# Side-chain requirements for a minibinder against a pentacotripeptide-repeat helical surface

Binding a helical surface that mixes exposed hydrocarbon with charged groups poses a chemical problem: nonpolar side chains must be covered without stranding polar ones away from water. Here that surface belonged to the pentacotripeptide-repeat region of a PRORP domain-containing protein from Saliceae, and the binder was a 63-residue helical miniprotein. All structures and effects on binding were computed, and none was measured.

Target sequence: MCSYGLLPDLITYSILLDGLCKHDHLDEAIKLLQAMQESKIEPNNFIYTILIQGMCNFGKLESARELFSSLFVKGIQPDVVTFTVMISGLLRRGLSGEAYELFRKMADLGCLPNGCTYNVVIQGFLRKR

Starting binder sequence: SPPLSEEEKSEILMAILILLIIAVARILRENSDGNYSEEFIQRLKEIVDKLIDAAFDIVEKMN

Predicted starting complex, target first:
Amino acid sequence: MCSYGLLPDLITYSILLDGLCKHDHLDEAIKLLQAMQESKIEPNNFIYTILIQGMCNFGKLESARELFSSLFVKGIQPDVVTFTVMISGLLRRGLSGEAYELFRKMADLGCLPNGCTYNVVIQGFLRKR
Amino acid sequence: SPPLSEEEKSEILMAILILLIIAVARILRENSDGNYSEEFIQRLKEIVDKLIDAAFDIVEKMN
Repeated sequence: MCSYGLLPDLITYSILLDGLCKHDHLDEAIKLLQAMQESKIEPNNFIYTILIQGMCNFGKLESARELFSSLFVKGIQPDVVTFTVMISGLLRRGLSGEAYELFRKMADLGCLPNGCTYNVVIQGFLRKR
Repeated sequence: SPPLSEEEKSEILMAILILLIIAVARILRENSDGNYSEEFIQRLKEIVDKLIDAAFDIVEKMN
């Protein structure tokens, strides 16, 4: 894997991680993430968001919550997409109070909700009635 | 020959996924004007999804 011009980049890993996460292959996704880091390619916010979304989609909410929280320790501030994915996951589990607190924290950190964020929140309210 | 252990199957699967990583990296580099269309990326993702499914099927059926 040390050939000139053949090293994978963040886009390459994101495509594979997205595929693994979409099909509930989270164990393999985590192993691939570790291989990425062993190759000295540090994951960014986008990579972690793919993992968080996969965890939320396949019922691993506690793992998603833990990974999301760890970003602050790693010095990676979640962006609007990361917050929106986590809020959506919480709302799908009926945890609207926690989702609201996260939505408010998003604004407090200067990460402005976008149209997708508002749609996620509105759809969560409509599902609950 | 003796059947493959679950650990050996996992190692083979990871080797296949690493080879897929290398193939995707080459495809992206050969189209490396830096301006990938959304359609190109989506089609690549669809192909990769199918190849991931195939890799899991192949490894699961190994003896």

In the starting model, two binder helices lay across target residues that included Pro8, Ile11, Thr12, Ile15, Leu16 and Leu20. Each mutation was made in the best design so far and compared with it.

## 1. Ile21Glu

Binder Ile21, in helix 1, contacted target Pro8, Thr12, Tyr13, Leu16 and Leu32. The predicted effect of glutamate was negative, and the starting design was retained. No reliable binding arrangement emerged, probably because a carboxylate is costly to bury in such a nonpolar pocket.

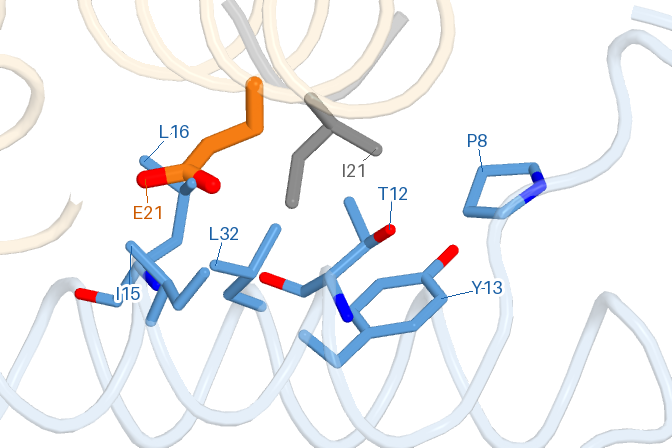
Ile21Glu is overlaid on the earlier pose near target Pro8, Tyr13, Leu16 and Leu32, with the old side chain gray, the new one orange and target residues blue. In every panel, a dashed line is a polar contact in that particular model; a bond that most other predictions lack is treated as absent in the text.

## 2. Lys45Trp

In helix 2, binder Lys45 rested against target Ile15. Tryptophan had a negative predicted effect and was dropped. The complex could not be modelled with confidence. A broad, rigid indole may fit poorly where a flexible chain had lain.

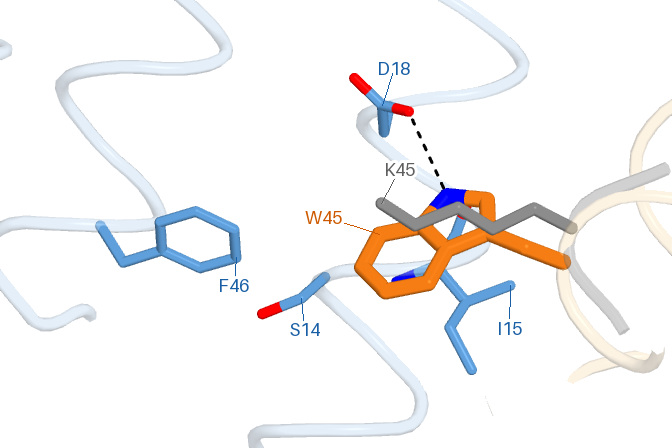
Lys45Trp is shown with target Ser14, Ile15, Asp18 and Phe46.

## 3. Leu17Glu

Binder Leu17, in helix 1, touched the target's Leu20. With glutamate there, the predicted effect was negative, so leucine stayed. The binder's placement became uncertain. The mutation likely traded a favorable meeting of two leucines for a charge near the target's acidic Glu28.

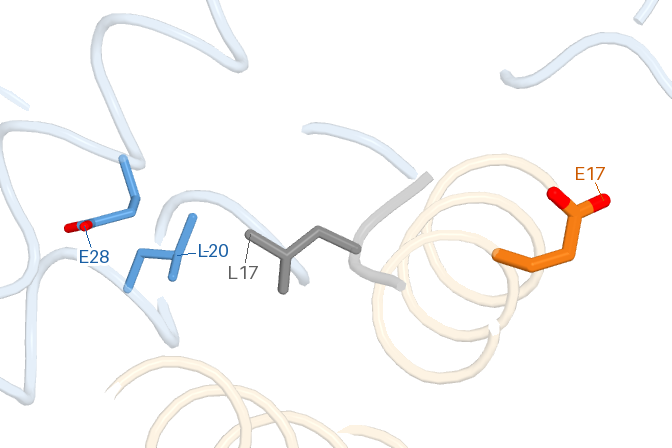
Leu17Glu is overlaid on the earlier pose beside target Leu20 and Glu28.

## 4. Phe56Leu

Late in helix 2, binder Phe56 lay against target Leu20, His25 and Glu28. The predicted effect of leucine was negative, and it was not kept. The model gave no dependable pose. Although also hydrophobic, leucine may lack the reach and flat face needed to span these residues.

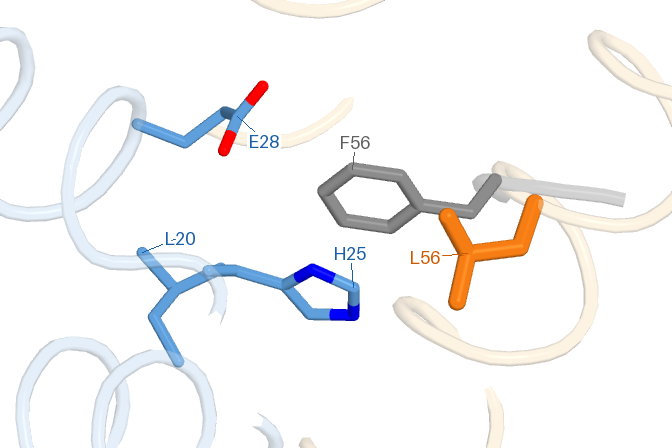
Leu56 from Phe56Leu is overlaid on the earlier pose near target Leu20, His25 and Glu28.

## 5. Lys45Met

Methionine replaced binder Lys45, the neighbor of target Ile15. The predicted effect was neutral, leaving the starting design in place. Met45 kept that contact, suggesting that a flexible chain could serve without a charge. Elsewhere, binder Asp53 gained a hydrogen bond to target His23, while binder Ile21 and Ile52 lost touch with target Thr12 and Leu16, respectively.

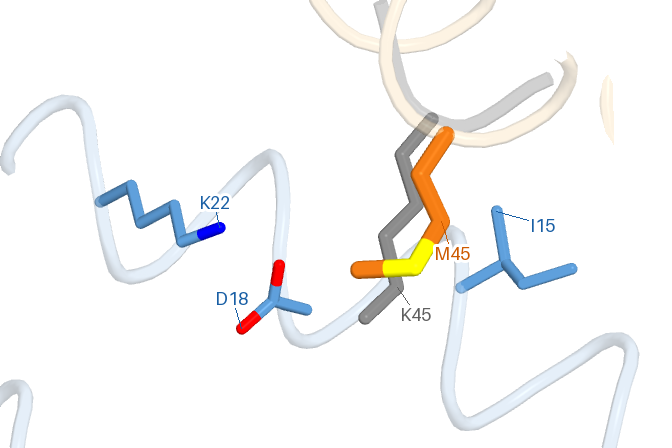
Lys45Met is shown with target Ile15, Asp18 and Lys22.

## 6. Ile21Val

Binder Ile21, enclosed by target Pro8, Thr12, Tyr13, Leu16 and Leu32, was shortened by one carbon. The predicted effect was strongly positive, and this became the best design so far.

Val21 kept all those neighbors except Thr12. Binder Leu28 also parted from target Ile11, and binder Arg29 lost its hydrogen bond to the backbone of target Gly5. These losses did not explain the gain. Possibly the smaller side chain let the helix settle more comfortably while keeping the pocket nonpolar.

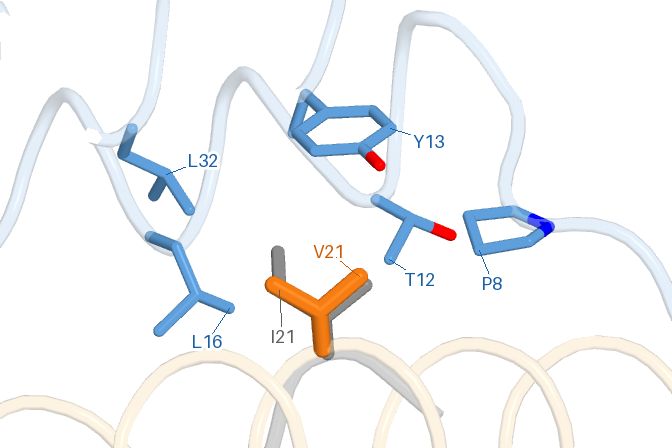
Ile21Val is shown among target Pro8, Thr12, Tyr13, Leu16 and Leu32.

## 7. Val48Asn

Binder Val48, in helix 2, covered target Ile15 and Leu16. Asparagine had a strongly negative predicted effect and was discarded. Asn48 kept both contacts and added a hydrogen bond to the backbone of Ile15, while binder Lys45 lost contact with that residue. The new bond probably could not repay the cost of removing water from an amide between hydrophobic side chains.

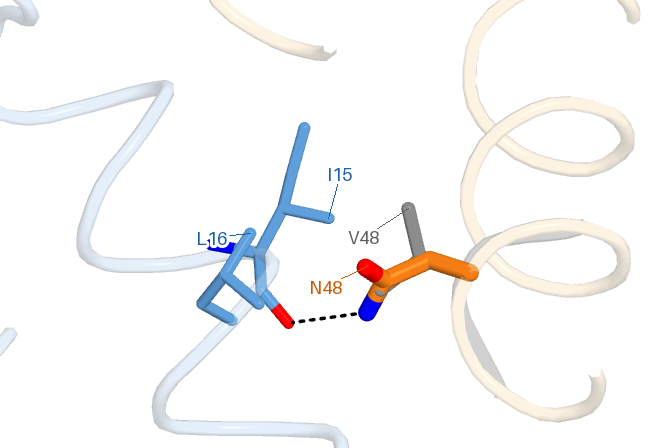
Val48Asn is shown against target Ile15 and Leu16.

## 8. Leu20Phe

The binder's own Leu20, in helix 1, contacted target Leu16. For phenylalanine, the predicted effect was strongly negative, and leucine was retained. No trustworthy complex was obtained. Because both side chains are nonpolar, the likelier problem was the ring's size or shape.

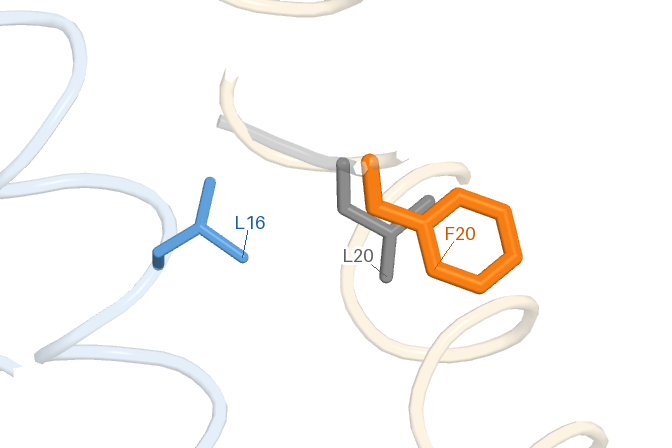
Binder mutation Leu20Phe is overlaid on the earlier pose beside target Leu16.

## 9. Arg29Phe

In the Val21 design, binder Arg29 reached from the end of helix 1 to target Gly5 and Leu6. The predicted effect of phenylalanine was strongly negative, so it was not adopted. The binder had no well-defined position on the target. This edge of the site may suit a flexible, charged side chain better than an exposed ring.

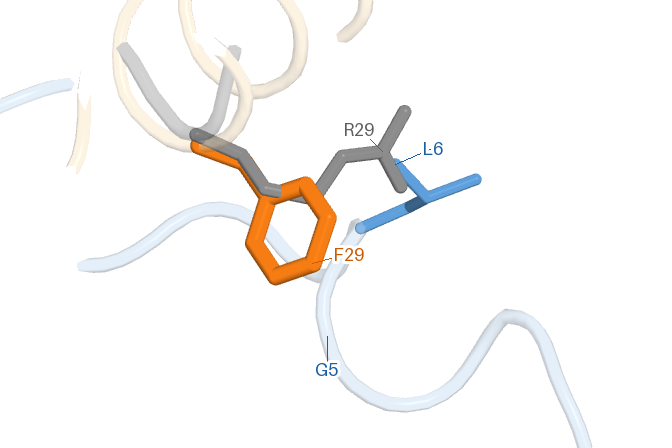
Arg29Phe is shown near target Gly5 and Leu6.

## 10. Ala25Thr

Binder Ala25, in helix 1, touched target Pro8. Threonine gave a positive predicted effect, and the design carrying Val21 and Thr25 became the best so far.

Thr25 stayed against Pro8 and formed side-chain and backbone hydrogen bonds with target Thr12. Nearby, binder Val21 shifted toward Thr12 and away from target Pro8 and Leu32. Binder Leu28 gained contact with target Pro8 and Ile11, and binder Val24 left target Leu16. Threonine plausibly helped by pairing a hydroxyl with a polar partner while still offering hydrocarbon to the proline, though the repacking may also have contributed.

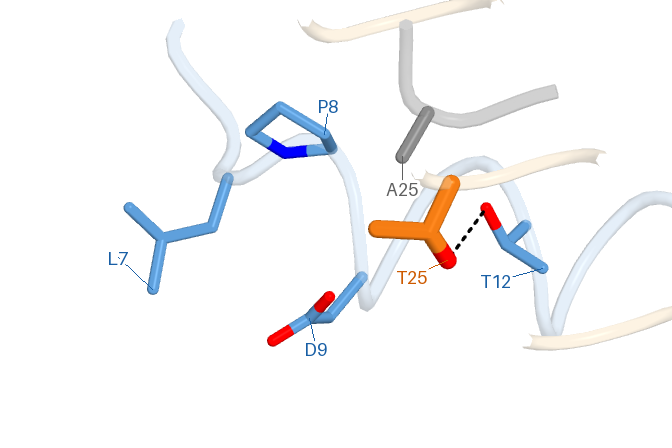
Ala25Thr is shown with target Leu7, Pro8, Asp9 and Thr12.

## 11. Val24Thr

Binder Val24, in helix 1, lay against target Thr12. Threonine here had a strongly negative predicted effect and was not carried forward. The model could not place the binder reliably. Valine and threonine are nearly the same shape, which pointed to polarity as the cause: the hydroxyl may have been buried without a suitably oriented partner.

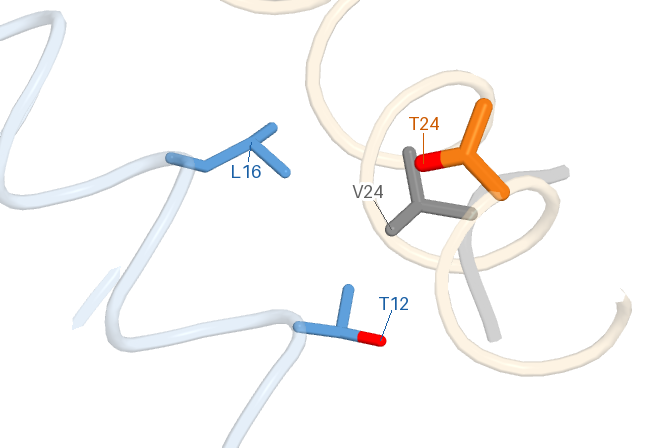
Val24Thr is overlaid on the earlier pose near target Thr12 and Leu16.

## 12. Phe56Tyr

A hydroxyl was added to binder Phe56, whose ring met target Leu20, His25 and Glu28. The predicted effect was negligible, and phenylalanine stayed. Tyr56 preserved those contacts and hydrogen-bonded to Glu28, which binder Met14 and Leu17 now also touched. Taken with the leucine result, this suggested that the aromatic ring mattered, while a hydrogen bond competing with water added little.

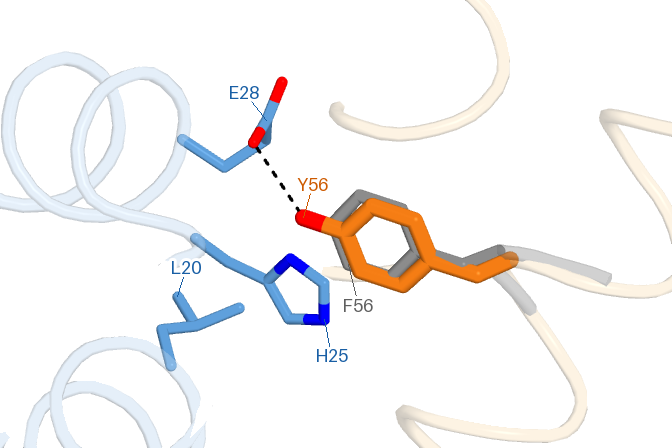
Phe56Tyr is shown with target Leu20, His25 and Glu28.

## 13. Lys45Gln

Binder Lys45, still against target Ile15, was changed to glutamine. The predicted effect was neutral, and the best design so far was unchanged. Gln45 maintained the contact, presumably through its methylene groups, again implying that the positive charge was dispensable.

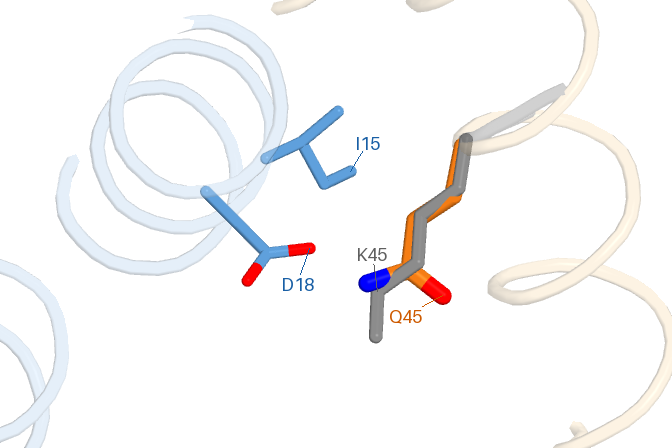
Lys45Gln is shown beside target Ile15 and Asp18.

## 14. Lys45Arg

Arginine took the place of binder Lys45 alongside target Ile15. Its predicted effect was neither clearly positive nor negative, so lysine remained. Arg45 kept the contact and formed a salt bridge with target Asp18. Exposed ion pairs often yield little, because both partners are already well hydrated. Of the replacements tried here, only bulky tryptophan was disfavored.

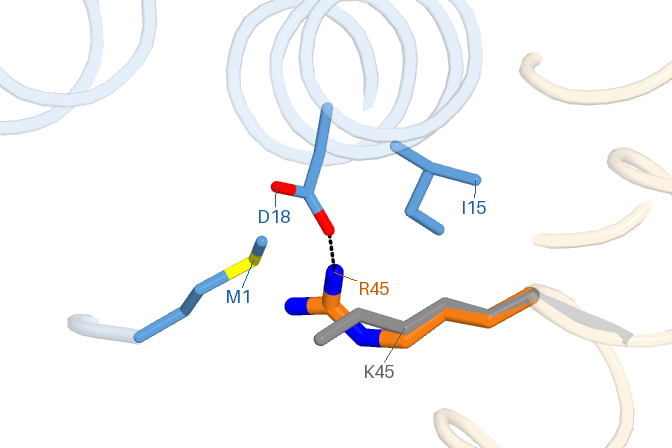
Lys45Arg is shown with target Met1, Ile15 and Asp18.

## 15. Arg29Phe with Thr25 present

In the Thr25 design, binder Arg29 touched target Pro8 and formed a salt bridge with Asp9. Substituting phenylalanine produced a strongly negative predicted effect, and arginine was kept.

Phe29 rested on target Leu6 instead. Binder Thr25 lost its backbone hydrogen bond to target Thr12 and binder Leu28 left Pro8, although binder Val24 regained target Leu16. Losing the salt bridge may have contributed, but the same mutation had been as unfavorable without that bridge. A general mismatch between the ring and this edge fit both results better.

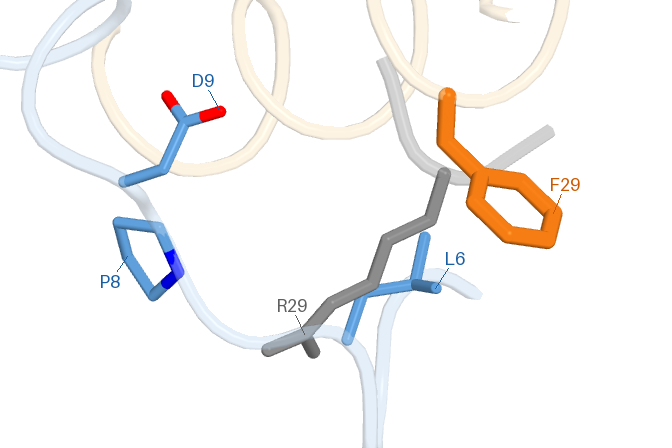
Arg29Phe is shown near target Leu6, Pro8 and Asp9.

## 16. Leu17Asn

Binder Leu17, in contact with target Leu20, was replaced by asparagine. The predicted effect was strongly negative, and leucine stayed. No credible pose resulted. Since both a neutral amide and glutamate were disfavored, loss of hydrophobic cover was a likelier common cause than charge repulsion.

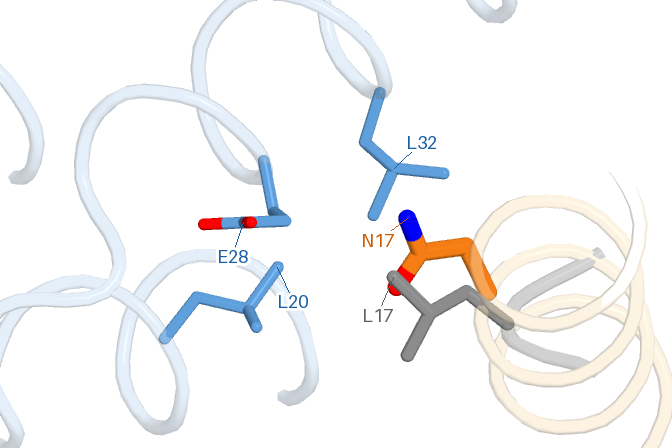
Leu17Asn is overlaid on the earlier pose near target Leu20, Glu28 and Leu32.

## What the predictions favored

The best design overall carried Ile21Val and Ala25Thr. Its interface was modelled with confidence, and its predicted binding was much better than that of the starting design.

Final binder sequence: SPPLSEEEKSEILMAILILLVIAVTRILRENSDGNYSEEFIQRLKEIVDKLIDAAFDIVEKMN

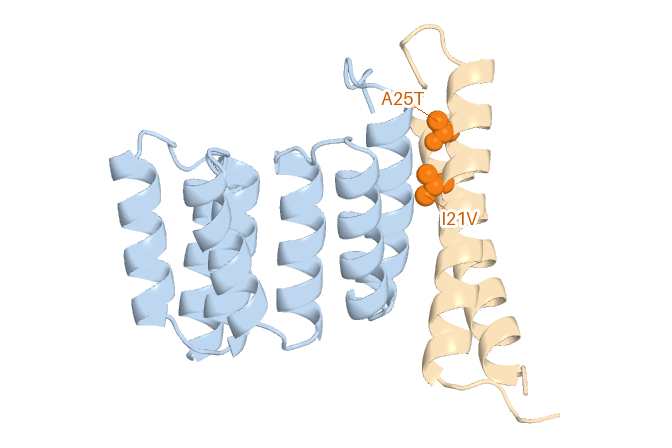
The final complex is shown with the target pale blue, the binder pale orange and the mutated side chains as orange spheres.

The predictions favored closely fitted aliphatic side chains over target Thr12, Tyr13, Ile15, Leu16 and Leu20, supplied by binder Leu17, Leu20, Val21, Val24 and Val48. Around this core, they favored threonine at binder position 25 to pair with target Thr12, arginine at 29 near target Pro8 and Asp9, and an aromatic ring at 56 against target Leu20, His25 and Glu28. Binder position 45 accepted several flexible side chains, charged or neutral.

The changes to avoid were polar groups at binder positions 17, 21, 24 and 48, the bulky rings tried at 20, 29 and 45, and loss of the ring at 56. An added hydrogen bond or salt bridge did not guarantee better predicted binding, and the one that accompanied a gain came from a small residue that also preserved its nonpolar contact.